User: The target is the FAD assembly factor SdhE from Gammaproteobacteria: MDDAILLKKLRWRCRRGMRELDQLFEHYLDHEWAAAPTEEREVFLFLLDCEDDKLWRWFMGYEECPHAHAVPLLDRIRALKA

The starting binder is an antibody Fv: VH: EVQLVQSGAEVKKPGESLKISCKGSGYDSSRLIIGWVRQMPGKGLEWMGIIIIQSSVARYSPSFQGQVTISADKSITTAYLQWSSLKASDTAMYYCARNSADVPMAGLNLWGQGTLVTVSS VL: DIVMTQTPLSSPVTLGQPASISCRSSQSLEEDDGKTLLSWLQQRPGQPPRLLIYEVSKRFSGVPDRFSGSGAGTDFTLKISRVEAEDVGVYYCMQHLHFPPTFGGGTKVEIK

Where do they meet?

Model: All structures and binding outcomes here are computed predictions, and none comes from an assay. Numbering is sequential along each chain, with antibody residues marked heavy or light.

The site is mostly helical, with a loop around target Tyr62 that both antibody chains contact. Heavy CDR-H2 covers target Glu20, Leu24, Trp56, Met60, Arg78 and Ala79, while acidic residues in light CDR-L1 pair with target Lys54 and Arg57. Each variant is compared with the parent, meaning the best design so far.

User: What does light p.His96Trp do?

Model: Light His96, in CDR-L3, rests against target Tyr62 and hydrogen-bonds to its backbone. With tryptophan, computed binding goes down sharply. No reliable pose emerges, but the larger ring probably cannot fit while keeping that bond.

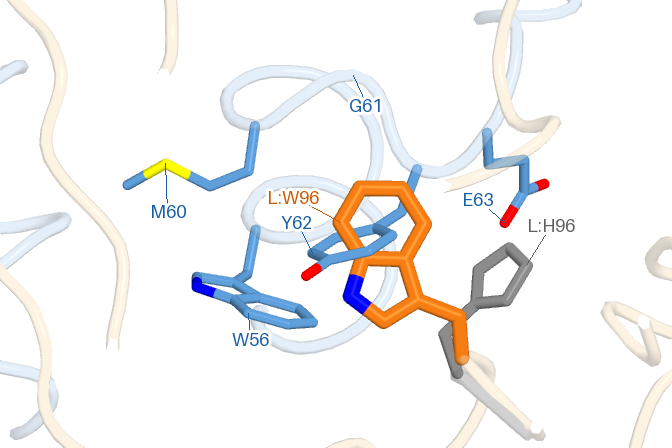
Light p.His96Trp overlaid on the parent's pose near target Tyr62, with the old side chain gray, the new one orange and target residues blue. Throughout, dashed lines are the polar contacts of just the one model drawn; a bond that most other predictions lack is treated as absent in the text.

User: And heavy p.Arg59Asp?

Model: Heavy Arg59, in CDR-H2, lies against target Met18, Glu20 and Trp56 and forms a salt bridge with Glu20. This variant ranks far lower and cannot be placed with confidence. Aspartate likely gives up the long side chain's packing and brings a negative charge toward an acidic residue.

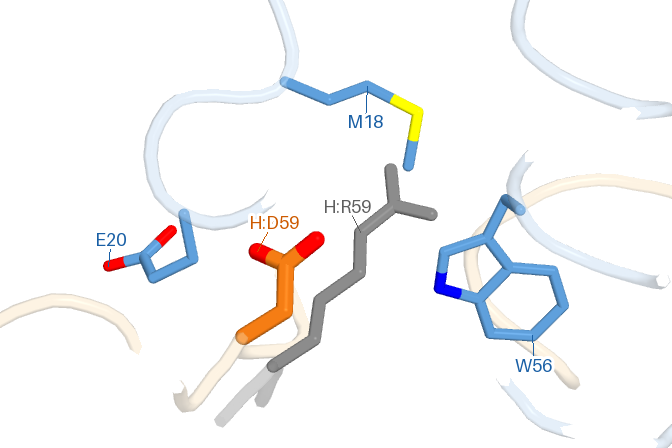
Heavy p.Arg59Asp with target Met18, Glu20 and Trp56.

User: What about light p.Leu97Tyr?

Model: Light Leu97, in CDR-L3, hydrogen-bonds through its backbone to target Arg57. The modelled interaction gets much weaker, leaving the pose uncertain. Tyrosine has the same backbone atoms, so that contact alone does not explain the loss; the ring may displace the loop.

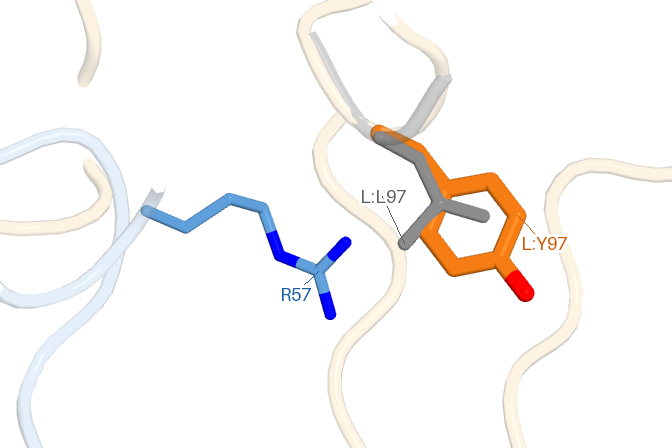
Light p.Leu97Tyr overlaid on the parent's pose beside target Arg57.

User: How does heavy p.Ser55Tyr fare?

Model: Heavy Ser55, in CDR-H2, only grazes target Leu24, Arg78 and the last three residues of SdhE. The modelled interface deteriorates badly, and there is no dependable pose. Despite its sparse contacts, serine may occupy a space too tight for a ring.

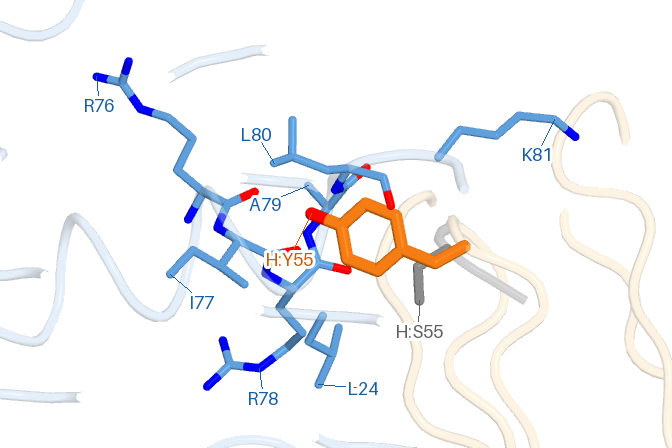
Heavy p.Ser55Tyr overlaid on the parent's pose near target Leu24 and Arg76 through Lys81.

User: What happens with heavy p.Gln54Gly?

Model: Heavy Gln54, also in CDR-H2, sits against target Ala79. Computed binding goes up, and this variant becomes the parent. Glycine itself hardly contacts the target, but two hydrogen bonds appear: one joins the backbones of heavy Ser55 and target Arg78, and another links heavy framework Lys74 to the backbone of target Ala79. Heavy Ile33 loses its contact with target Arg78. Glycine seems to let the loop settle against the target's main chain.

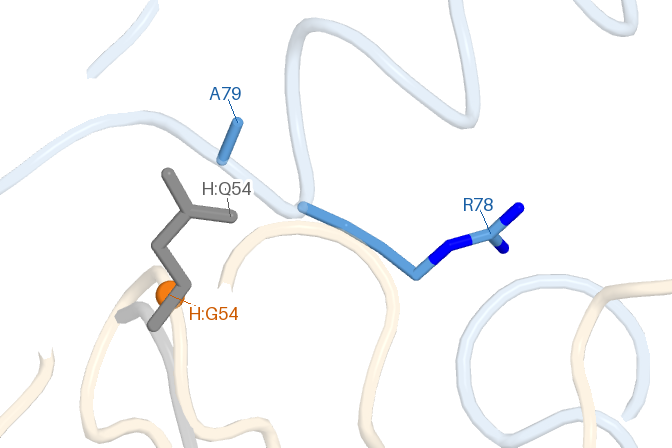
Heavy p.Gln54Gly with target Arg78 and Ala79.

User: And heavy p.Gly54Tyr?

Model: Heavy Gly54 just skims target Arg78 through Lys81. The variant ranks lower. Tyrosine contacts target Ala79, as glutamine does, but the hydrogen bonds from heavy Ser55 and Lys74 disappear. Those bonds appear to be worth more than the added packing.

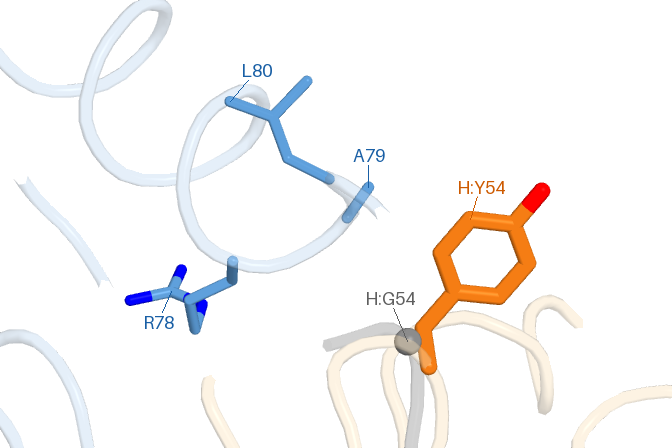
Heavy p.Gly54Tyr with target Arg78, Ala79 and Leu80.

User: What does heavy p.Ser30Trp do?

Model: Heavy Ser30, in CDR-H1, touches target Ala79. Computed binding stays about level, so the parent keeps serine. Tryptophan reaches target Asp75 as well as Ala79, but an aromatic ring against a carboxylate probably offers little.

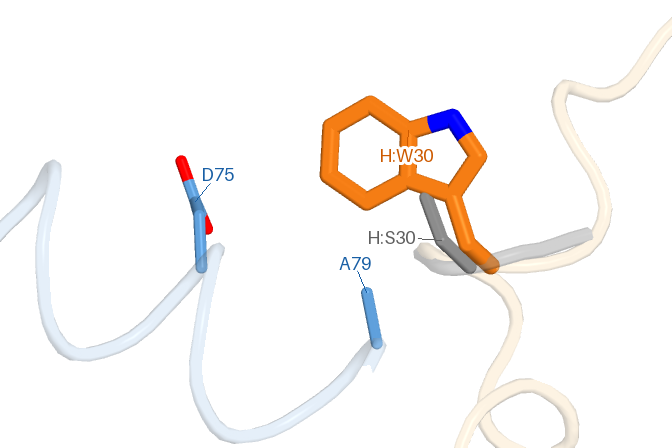
Heavy p.Ser30Trp with target Asp75 and Ala79.

User: How about heavy p.Gly54Trp?

Model: Heavy Gly54 makes only glancing contact with target Arg78 through Lys81. With tryptophan, the modelled interaction gets far weaker. No trustworthy pose is available, though the change plausibly disrupts the close backbone approach that glycine allows.

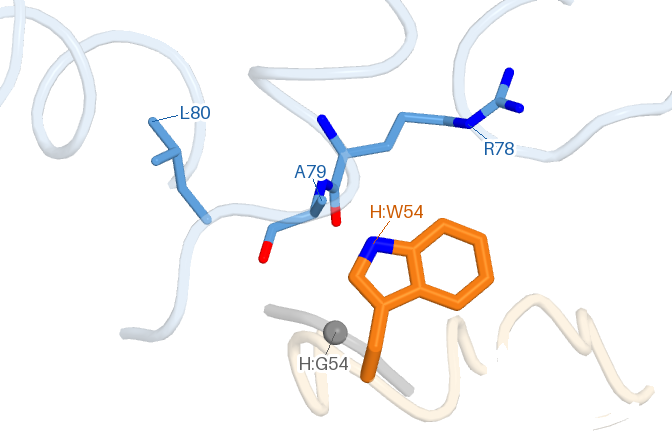
Heavy p.Gly54Trp with target Arg78, Ala79 and Leu80.

User: And light p.Pro101Ala?

Model: Light Pro101, in CDR-L3, lies against target Tyr62. Computed binding goes down steeply, and the pose is unresolved. Proline offers a good surface for an aromatic ring and restrains its own loop, so alanine may sacrifice both packing and shape.

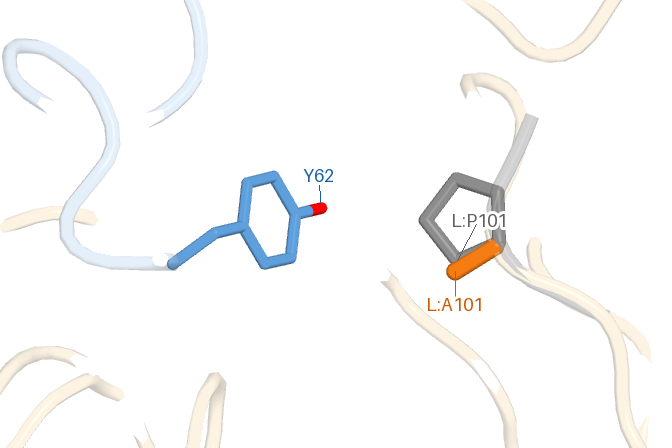
Light p.Pro101Ala overlaid on the parent's pose beside target Tyr62.

User: What about heavy p.Gly54Ser?

Model: This puts a small side chain where heavy Gly54 brushes target Arg78 through Lys81. The variant ranks far lower, without a reliable pose. Since serine fares worse than tyrosine, size alone cannot explain this position. The loop may need a backbone conformation that only glycine adopts easily.

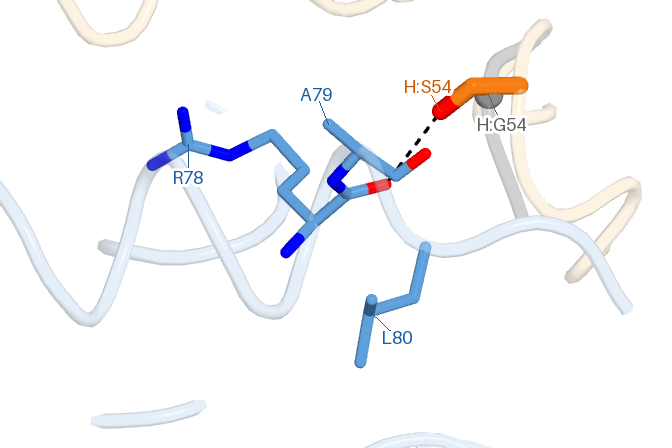
Heavy p.Gly54Ser with target Arg78, Ala79 and Leu80.

User: What happens with heavy p.Asn99Met?

Model: Heavy Asn99, in CDR-H3, hydrogen-bonds to the backbone of target Met60 and touches target Tyr62. The modelled interface deteriorates severely, and the antibody's placement becomes uncertain. Methionine lacks the side-chain amide, which likely leaves that target backbone group without a partner.

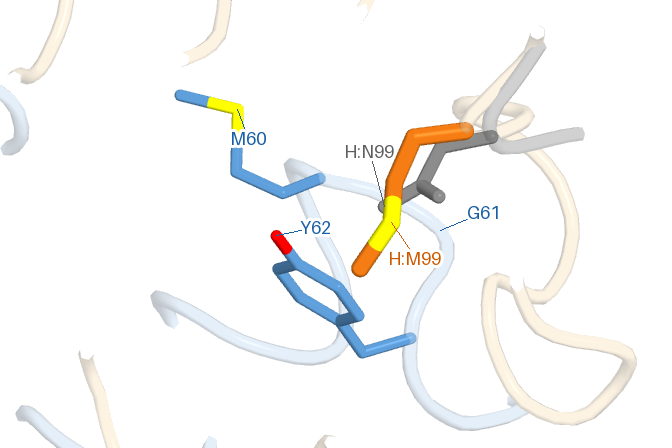
Heavy p.Asn99Met overlaid on the parent's pose near target Met60, Gly61 and Tyr62.

User: And heavy p.Met105Gly?

Model: Heavy Met105, in CDR-H3, rests on target Gly61, Glu63 and Glu64. The modelled interaction gets stronger, and the change is carried forward. Glycine forms a backbone-to-backbone hydrogen bond with target Tyr62, while heavy Pro104 gains contact with target Glu64 and light Leu37 with target Tyr62. Removing a long hydrophobic side chain from this acidic stretch probably lets the main chains meet.

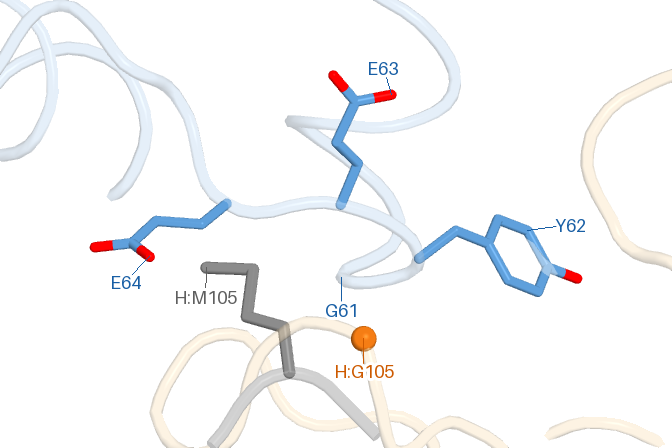
Heavy p.Met105Gly with target Gly61 through Glu64.

User: What does heavy p.Ser30Trp do on this parent?

Model: Heavy Ser30 still touches target Ala79. The variant again ranks about the same and is not kept. Tryptophan adds contact with target Asp75 as before, suggesting that this position tolerates bulk without profiting from it.

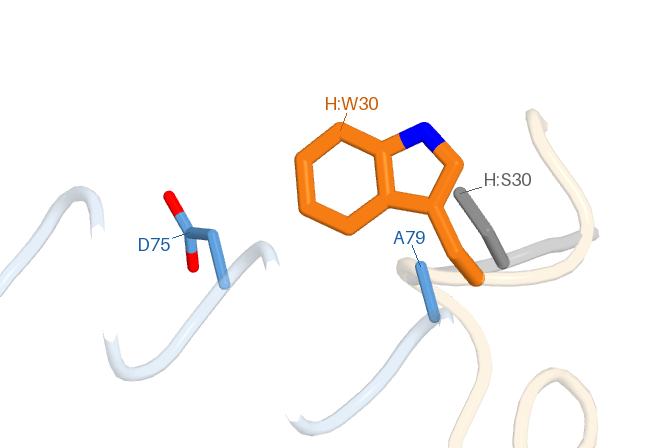
Heavy p.Ser30Trp beside target Asp75 and Ala79.

User: How does heavy p.Arg31Tyr fare?

Model: Heavy Arg31, in CDR-H1, forms a salt bridge with target Asp75. Computed binding goes down. Tyrosine still reaches that aspartate, but neutral packing apparently cannot replace the charge pair.

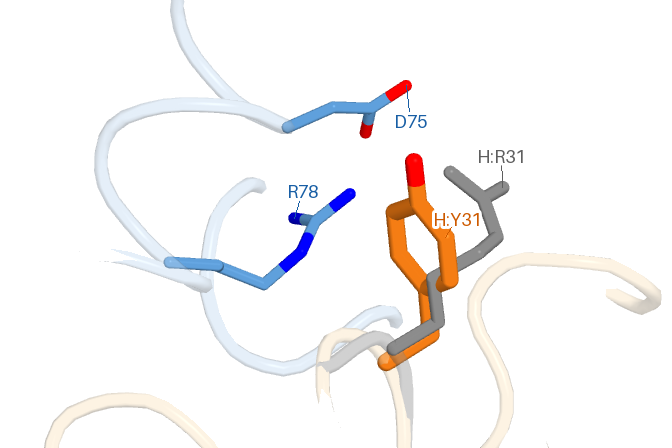
Heavy p.Arg31Tyr with target Asp75 and Arg78.

User: And heavy p.Ser55Tyr on this parent?

Model: Heavy Ser55 now shares a backbone hydrogen bond with target Arg78. Once more the variant ranks far lower and has no dependable pose. A loss on both parents supports the idea that the ring crowds this spot.

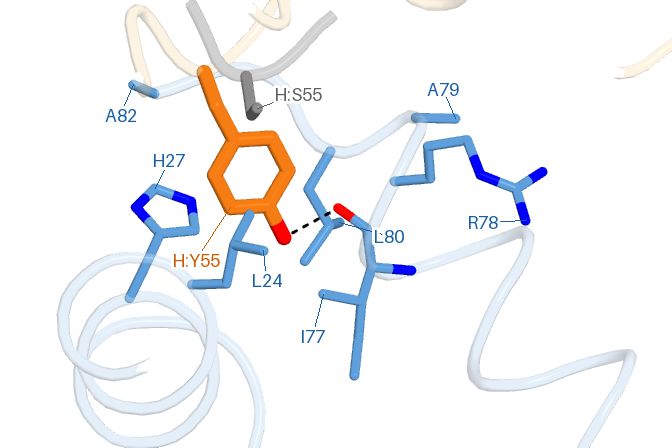
Heavy p.Ser55Tyr near target Leu24, His27 and Arg78.

User: What about light p.His96Arg?

Model: In this parent, light His96 lies against target Tyr62 without the earlier hydrogen bond. The modelled interaction gets weaker. Arginine also touches that tyrosine, so the contacts do not explain the drop. With tryptophan losing too, histidine's compact shape may be what fits.

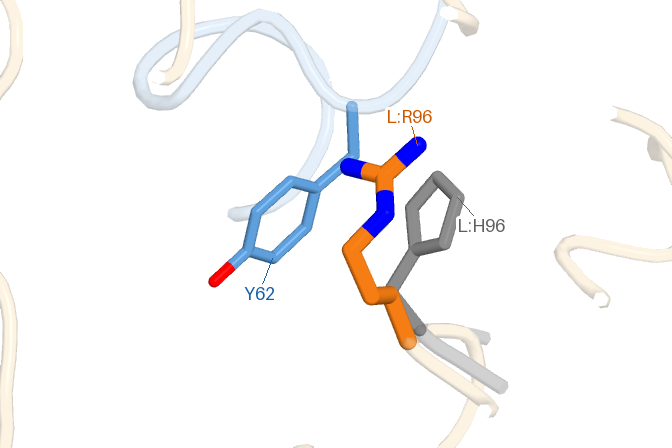
Light p.His96Arg with target Tyr62.

User: What does heavy p.Ala101Val do?

Model: Heavy Ala101, in CDR-H3, scarcely reaches target Gly61 and Arg78. The modelled interface improves, making this variant the parent. Valine packs against target Arg78, although heavy Asn99 loses its contact with target Tyr62. The two added methyl groups probably fill a small gap beside the arginine.

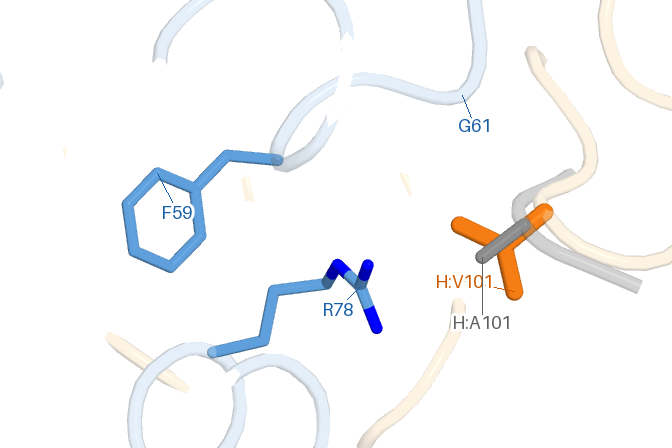
Heavy p.Ala101Val with target Phe59, Gly61 and Arg78.

User: Which design ranks highest overall?

Model: The one carrying heavy p.Gln54Gly/p.Ala101Val/p.Met105Gly, with the light chain unchanged. It ranks far higher than the start, and its interface is predicted with confidence.

Its sequence is: VH: EVQLVQSGAEVKKPGESLKISCKGSGYDSSRLIIGWVRQMPGKGLEWMGIIIIGSSVARYSPSFQGQVTISADKSITTAYLQWSSLKASDTAMYYCARNSVDVPGAGLNLWGQGTLVTVSS VL: DIVMTQTPLSSPVTLGQPASISCRSSQSLEEDDGKTLLSWLQQRPGQPPRLLIYEVSKRFSGVPDRFSGSGAGTDFTLKISRVEAEDVGVYYCMQHLHFPPTFGGGTKVEIK

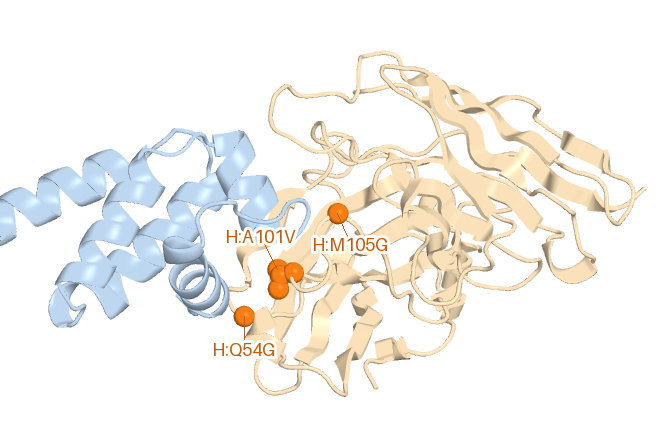
The whole final complex, with the target pale blue, the binder pale orange and side chains that differ from the start as orange spheres.

User: What does this target want from a binder?

Model: The predictions favor close backbone contact at two places. Glycine at heavy 54 goes with hydrogen bonds from heavy Ser55 and Lys74 to target Arg78 and Ala79. Glycine at heavy 105 bonds to the backbone of target Gly61 and Tyr62 in the final model, and the amide of heavy Asn99 bonds to that of target Met60.

They also favor compact packing: light His96 and Pro101 in the loop facing target Tyr62, light Leu97 against target Arg57, and heavy Val101 against target Arg78. Heavy Ile33, Ile50, Ile52 and Val57 cover the hydrophobic surface of target Leu24, Trp56 and Met60, though no variant tests them.

For charge, they favor arginine at heavy 59 and 31, opposite target Glu20 and Asp75. Light Glu31 and Asp33, also untested, complement the basic patch of target Lys54 and Arg57.

The predictions argue against removing those arginines, replacing heavy Asn99 or light Pro101, adding a side chain at heavy 54, or placing large residues such as tyrosine or tryptophan at heavy 55, light 96 or light 97. Extra bulk at heavy 30 is tolerated but brings no computed gain.